# Nanobody design against a DUF5615 family PIN-like protein

A surface that mixes aromatic rings, small polar side chains and exposed backbone asks a binder to cover greasy patches without leaving buried polar groups unpaired. This site, on a DUF5615 family PIN-like protein from the Bacteroidota/Chlorobiota group, posed that problem to a 125-residue nanobody. Nothing was measured: every structure was computed, and every judgment of binding is a prediction.

Target sequence: MVRFLVDANLPKYFSFWSSDEYLHVSDLGTDLLDSQTWTYAKNNQLTIISKDSDFSARIINKEPPPKVIHVKIGNMKIGELYDFIGKRWEEILEMNTKCKLVKAYSDKILGVD

Starting nanobody: EVQLLESGGGLVQPGGSLRLSCAASGRTSSIYSMGWFRQAPGKGREFVATIDINRGGAYYGDSVKGRFTISRDNSKNTAYLQMNSLRAEDTAVYYCAAGTNPYLVSPNAAEYDYWGQGTQVTVSS

In silico complex, binder last:
Amino acid sequence: MVRFLVDANLPKYFSFWSSDEYLHVSDLGTDLLDSQTWTYAKNNQLTIISKDSDFSARIINKEPPPKVIHVKIGNMKIGELYDFIGKRWEEILEMNTKCKLVKAYSDKILGVD
Amino acid sequence: EVQLLESGGGLVQPGGSLRLSCAASGRTSSIYSMGWFRQAPGKGREFVATIDINRGGAYYGDSVKGRFTISRDNSKNTAYLQMNSLRAEDTAVYYCAAGTNPYLVSPNAAEYDYWGQGTQVTVSS
């Protein structure tokens, strides 16, 4: 069952989200607008994973669904991204159950209600 | 080194089904993805399907999506390609491929380090 919608600014063929829990926005269409991505996630009760502030800014004045995981780690090589996500994912998911927005930095994980 | 052995190819009528197998041997602990590519006479190699060995996620080429299913049995170091609703344009030599990159599960042939010898699939009435 799909739980996450991965934004275009994160790699599609990344092994960490190769399971059936993840959908990449490129699977929905070419060049989707942020509003279209938001609407899809809302209608399907998904959590958006993105590197950009667009969705994290949008959720501030809204109620879930969707929820947002904002990955604020800058540009990394794919192996560095894998290691970061692998170290933090359990903590991020736990916070995602409690918070509409999770901000994941290189040194900390912050939840926003 | 890793060796890949394909099996299950053959002649089938349009609309029929085949199941391909790819058994890996040797240093199989280095394999993170297994996939299938195909090549018809006079054409380039085309991506068919790939699967993440550990996480189980799969990707499909547009021409086979909905008709083909890739799976794996890690206890046998084997990947399978179930091919349903076969068409004449599916006729090709099918090659199994294995990738050693732990971070990517990719449709790009350049990401695959080991290749089988190929098995012929012919769809003809």
């Amino acid at each position: 069952m799909v739980r996450f919608l991965v934004d275009a600014n994160l790699p599609k063929y990344f092994s960490f989200w190769s399971s059936d829990e993840y959908l990449h926005v490129s699977d929905l269409g070419t060049d989707l607008l942020d509003s279209q991505t938001w609407t899809y996630a809302k209608n399907n009760q998904l959590t958006i994973i993105s590197k950009d502030s667009d969705f994290s800014a949008r959720i501030i004045n809204k109620e879930p669904p969707p929820k947002v995981i904002h990955v604020k780690i800058g540009n990394m090589k794919i192996g560095e991204l894998y290691d970061f996500i692998g170290k933090r994912w359990e903590e991020i998911l736990e916070m995602n159950t409690k918070c509409k927005l999770v901000k994941a930095y290189s040194d900390k994980i912050l939840g926003v209600d | 080194e890793v060796q890949l052995l394909e099996s299950g190819g053959g002649l089938v009528q349009p609309g029929g089904s085949l199941r391909l197998s790819c058994a890996a041997s040797g240093r199989t602990s280095s394999i993170y993805s297994m996939g299938w590519f195909r090549q018809a006479p006079g054409k380039g190699r085309e991506f068919v399907a790939t699967i993440d060995i550990n996480r189980g996620g799969a990707y499909y080429g547009d021409s086979v999506k909905g008709r083909f299913t890739i799976s794996r049995d890690n206890s046998k170091n084997t990947a399978y390609l179930q091919m349903n609703s076969l068409r004449a344009e599916d006729t090709a030599v099918y090659y199994c491929a294995a990738g050693t990159n732990p971070y990517l599960v990719s449709p790009n042939a350049a990401e695959y380090d080991y290749w089988g010898q190929g098995t012929q699939v012919t769809v003809s009435s």

Numbering runs sequentially along each chain and follows no antibody scheme. The site comprised a target loop (Y13 to D20) and part of a target helix (I78, G79, Y82). The nanobody's CDR3 initially lay along the loop and reached the helix, while CDR2 met both. Each step mutated the best nanobody so far, the incumbent, and was compared with it.

Step 1. For the G57->Q variant, binding probably deteriorated. In CDR2, G57 had formed a backbone hydrogen bond with target S18, and the variant could not be placed with confidence. Glycine may have allowed a close approach or backbone shape that glutamine could not. The starting design remained the incumbent.

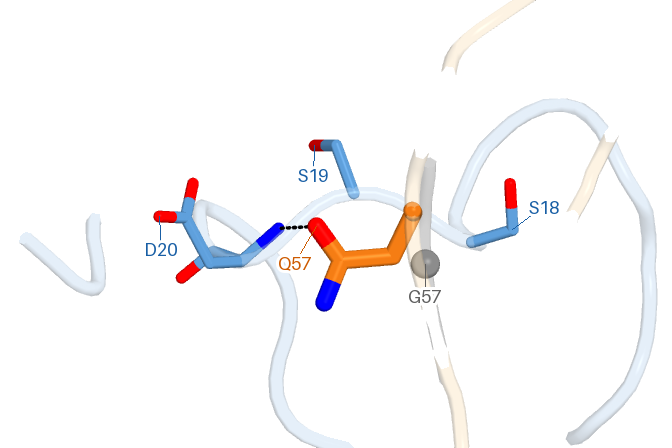
G57->Q near target S18, S19 and D20, with the old side chain in gray, the new one in orange and target residues in blue. Here and below, any dashes link polar atoms that lie close in one sampled model; the description keeps to bonds found in a majority of the models.

Step 2. The binding outlook for S106->R was likely neutral. This CDR3 serine only grazed target Y13, whereas arginine lay against it. The added contact brought no clear benefit, and the mutation was not kept.

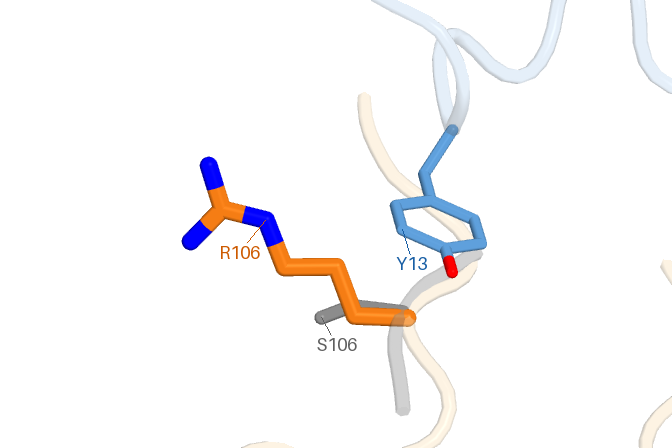
S106->R beside target Y13.

Step 3. The Y59->K/P102->M change seemed to help predicted binding. In CDR2, Y59 had touched target K12 and Y13 and hydrogen-bonded to the K12 backbone; lysine instead lay on target S18 and formed a salt bridge with target D20. In CDR3, methionine kept proline's backbone bond to target S15 and added contact with target Y82. CDR2 also changed partners: D52 and G57 lost their bonds to target S18, and R55 its bond to the target S15 backbone, while A58 paired with the backbone of target D20. Charge pairing and extra nonpolar contact could both have contributed. The double mutant became the incumbent.

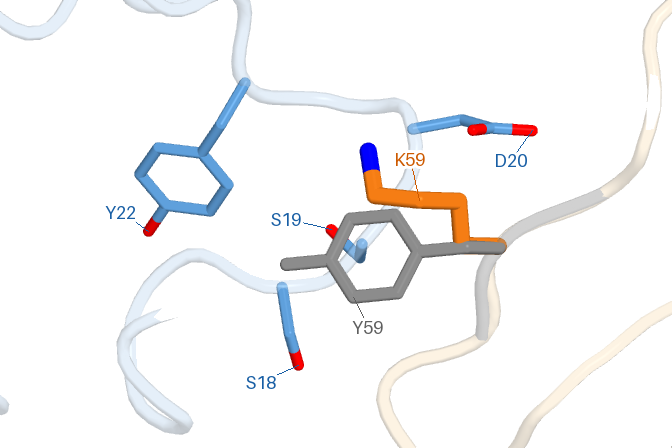
Y59->K near target S18, S19, D20 and Y22, with the old binder laid onto the new pose.

Step 4. With A58->I/N108->L, binding probably weakened. I58 kept the backbone bond to target D20, and L108 in CDR3 rested on target Y13, which asparagine had hardly reached. However, binder K59 lost its salt bridge, perhaps outweighing the new contact. Neither mutation could be blamed alone, and both were dropped.

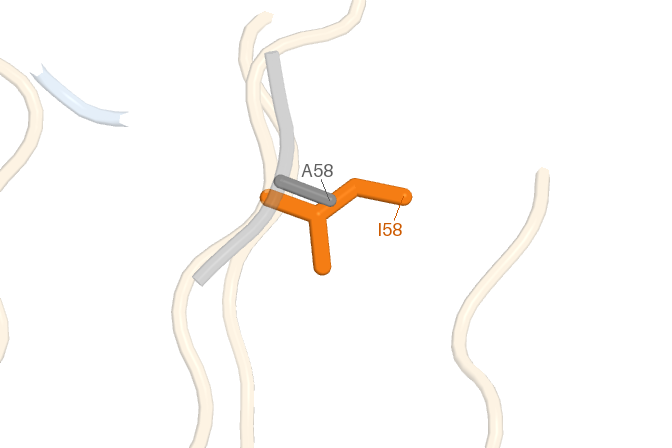
A58->I, with no target residue close enough to be drawn.

Step 5. For S106->R, now on the double mutant, the binding outlook was likely positive. Here serine already touched target Y13, as did arginine, and binder R55 gained contact with target S15. Arginine can lie flat against an aromatic ring, but the contacts did not explain why it helped only in this background. R106 was carried forward.

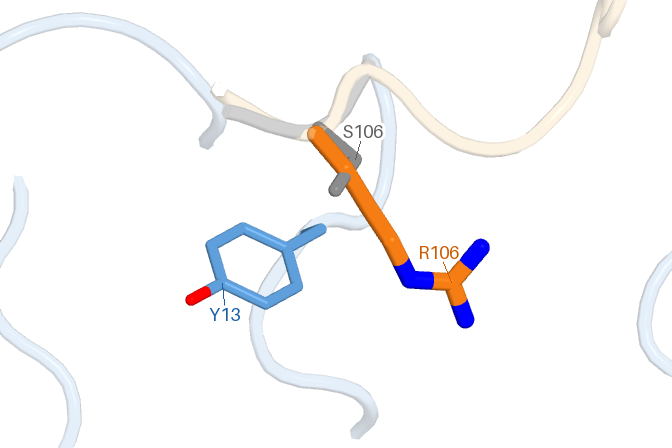
S106->R beside target Y13.

Step 6. The K59->I change seemed to hurt predicted binding badly. Isoleucine touched target S18 but could not replace the salt bridge to target D20. Binder Y60, in the framework, also lost its backbone bond to that aspartate, and M102 its bond to target S15. The charge pair may have been steadying nearby contacts, and K59 stayed.

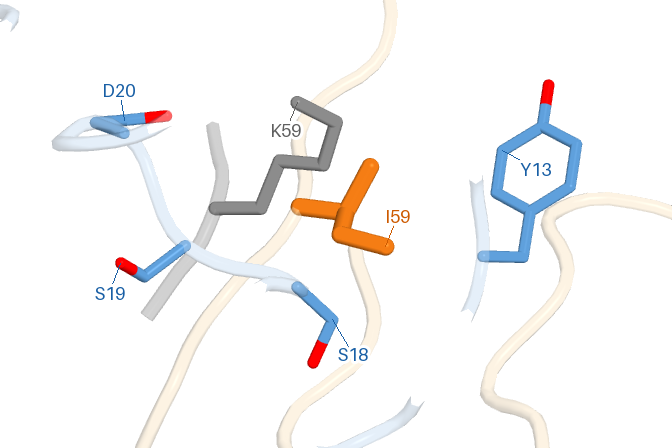
K59->I near target Y13, S18, S19 and D20.

Step 7. For the Y103->R variant, binding probably deteriorated sharply. This CDR3 tyrosine had paired its backbone with target S15 while its ring covered target I78, G79 and Y82. With arginine, no reliable pose emerged, plausibly because a charge suited this largely nonpolar patch poorly. The incumbent stood.

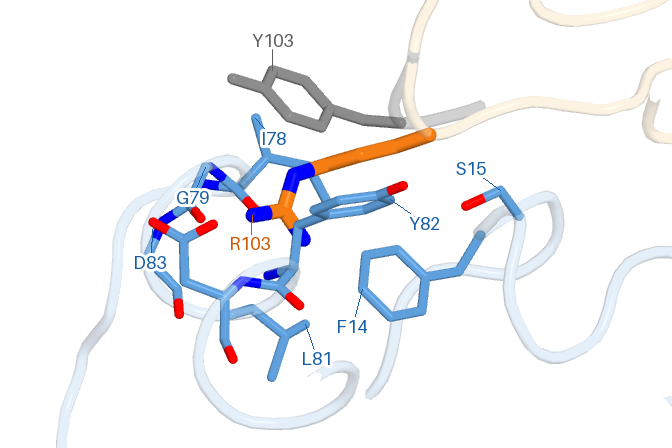
Y103->R near target S15, I78, G79 and Y82, with the variant laid onto the earlier design's pose.

Step 8. N54->L had a likely neutral binding outlook. At this CDR2 position, asparagine and leucine both merely brushed target Y82, so the added hydrophobicity apparently had little to act on. N54 was retained.

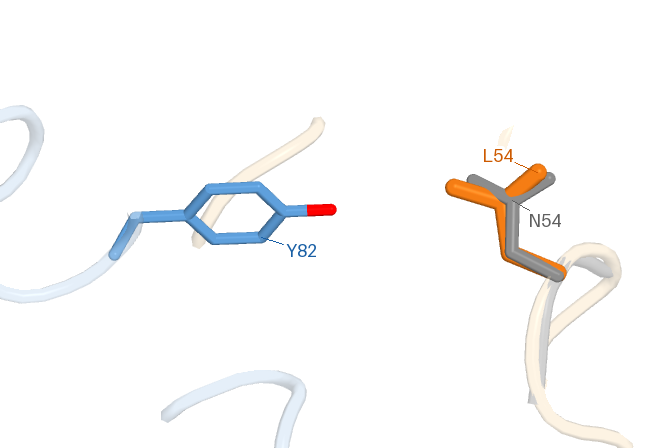
N54->L near target Y82.

Step 9. The Y103->K/V105->Y change seemed to do serious harm to predicted binding, and the model found no convincing placement. Binder V105 had paired with the backbone of target Y13 and sat against target S15 and S18. Lysine put a charge by the helix again, and tyrosine may have crowded the loop, but their effects could not be separated. Both were discarded.

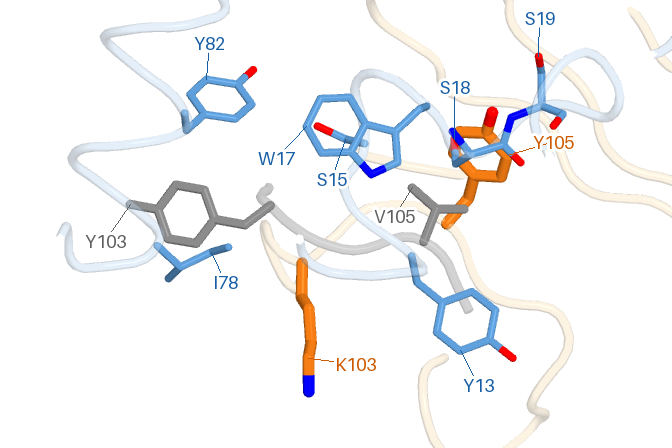
Y103->K/V105->Y near target Y13, S15, S18, I78 and Y82, with the variant laid onto the earlier design's pose.

Step 10. With K59->Y, binding probably fell steeply. The restored tyrosine lay on target Y13 and S18, but the salt bridge to target D20 vanished, along with the backbone bonds from binder A58 and Y60. This single reversion showed that lysine mattered in the model, most likely through its charge. The incumbent kept it.

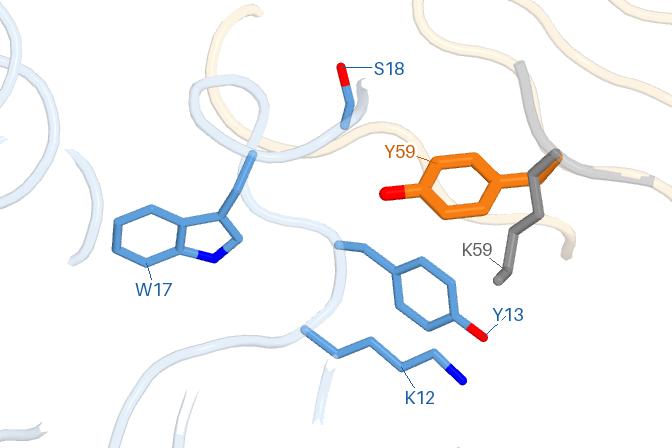
K59->Y near target K12, Y13, W17 and S18, with the old binder laid onto the new pose.

Step 11. For Y103->A, the binding outlook was likely very negative. Alanine kept the backbone pairing with target S15 and still touched target I78 and Y82, but it left target G79, and binder R55 lost its hydrogen bond to target Y82. A methyl group was presumably too small to cover the patch. Y103 stayed.

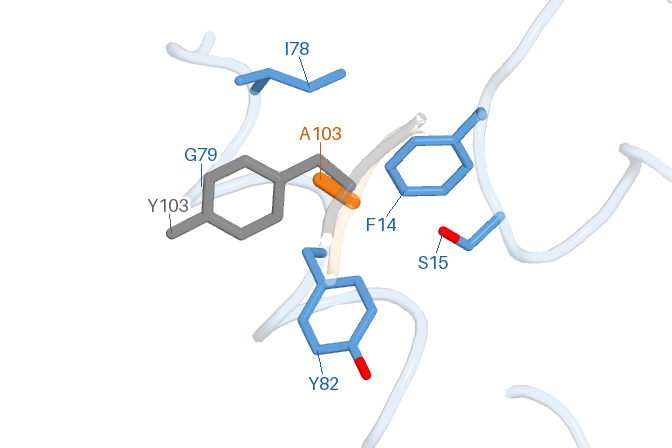
Y103->A near target F14, S15, I78, G79 and Y82.

Step 12. The Y103->I/L104->F change seemed to do little to predicted binding. Isoleucine preserved the backbone pairing and touched target F14, I78 and Y82. Beside it, phenylalanine extended leucine's contact with target Y13 to target F14 and I78. Nonpolar bulk spread over both positions may have replaced the tyrosine ring, though isoleucine was not tested alone. The incumbent was unchanged.

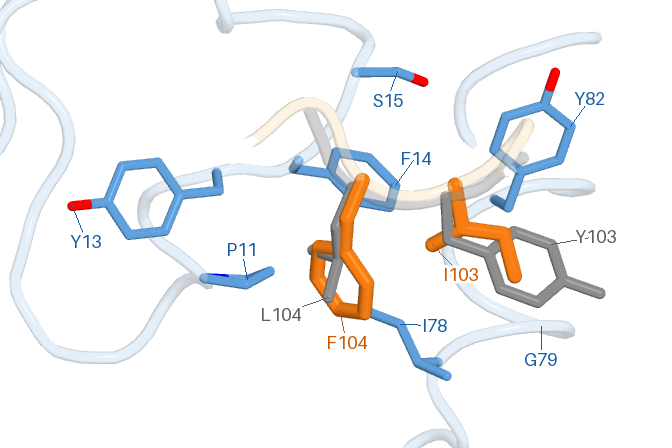
Y103->I/L104->F near target Y13, F14, S15, I78 and Y82.

Step 13. For the R55->F variant, binding probably deteriorated greatly. This CDR2 arginine had hydrogen-bonded to target S15 and Y82 while lying against both and against target F16. Phenylalanine's side chain could offer no such bonds, and its complex was too uncertain to interpret. R55 was retained.

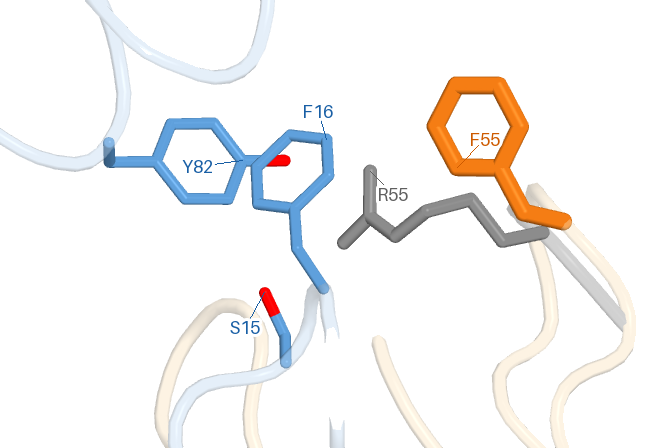
R55->F near target S15, F16 and Y82, with the variant laid onto the earlier design's pose.

Step 14. The binding outlook for R55->W was likely strongly negative, again without a trustworthy pose. Tryptophan has a hydrogen-bond donor, but on a rigid, bulky ring. Despite its aromatic neighbors on the target, the position appeared to need arginine's flexible reach and polar tip, so R55 stayed.

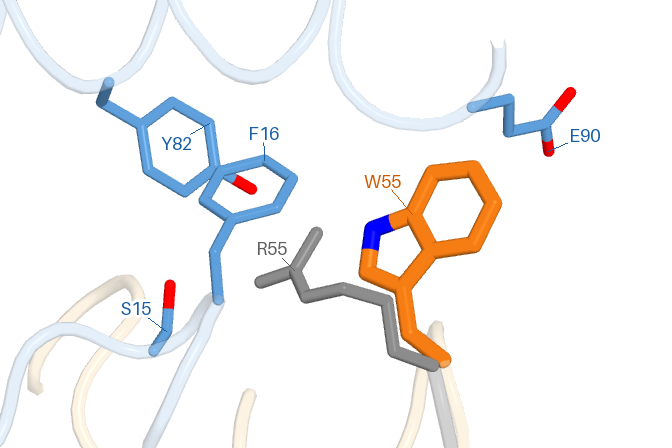
R55->W near target S15, F16, Y82 and E90, with the variant laid onto the earlier design's pose.

Step 15. The V105->I change seemed to help predicted binding. Isoleucine kept the backbone bond to target Y13 and the contact with target S15, but no longer touched target S18. Its extra carbon may have improved the fit while preserving valine's β-branching, although no new contact accounted for the gain. This variant became the incumbent.

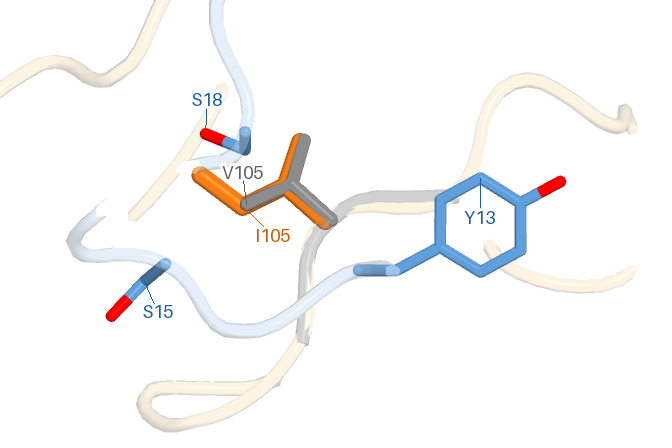
V105->I near target Y13, S15 and S18.

Step 16. With D52->L/I105->L, binding probably weakened severely. In CDR2, L52 pressed against target S15, which aspartate had only skimmed. L105 kept its backbone bond but shifted from target S15 to S18, and binder R55 lost its hydrogen bond to target Y82 while gaining one to the target S15 backbone. Either leucine could have caused the rearrangement, and neither was kept.

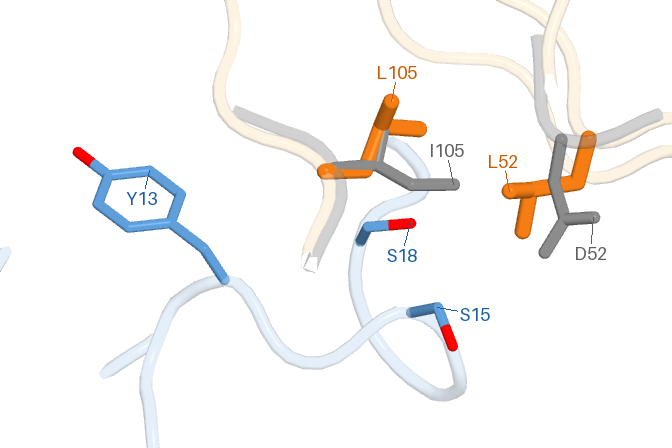
D52->L/I105->L near target Y13, S15 and S18.

The best design came from step 15 and carried Y59->K/P102->M/V105->I/S106->R. Its interface was modelled with confidence, and its predicted binding was far better than that of the start.

Final nanobody: EVQLLESGGGLVQPGGSLRLSCAASGRTSSIYSMGWFRQAPGKGREFVATIDINRGGAKYGDSVKGRFTISRDNSKNTAYLQMNSLRAEDTAVYYCAAGTNMYLIRPNAAEYDYWGQGTQVTVSS

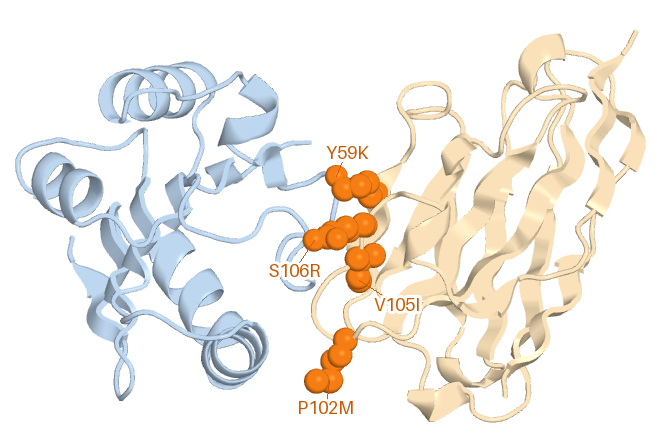
The final complex, with the target in pale blue, the binder in pale orange and side chains that differ from the start as orange spheres.

The predictions favored a binder that paired with the target loop's backbone, through A58 at target D20, Y103 at target S15 and I105 at target Y13. In CDR2, they favored lysine at 59 for the salt bridge to target D20, and arginine at 55 to lie on target F16 and hydrogen-bond to target Y82. In CDR3, they favored a large uncharged side chain at 103 over the target helix, and isoleucine rather than valine at 105. Binder L104, R106 and P107 covered target Y13, with arginine's benefit depending on the background, while M102 touched target Y82 but was never tested alone. The predictions argued against aromatic rings at 55, uncharged replacements at 59, a positive charge or very small side chain at 103 and, in the starting pose, glutamine at 57. Added hydrophobic contact did not make up for losing the polar anchors.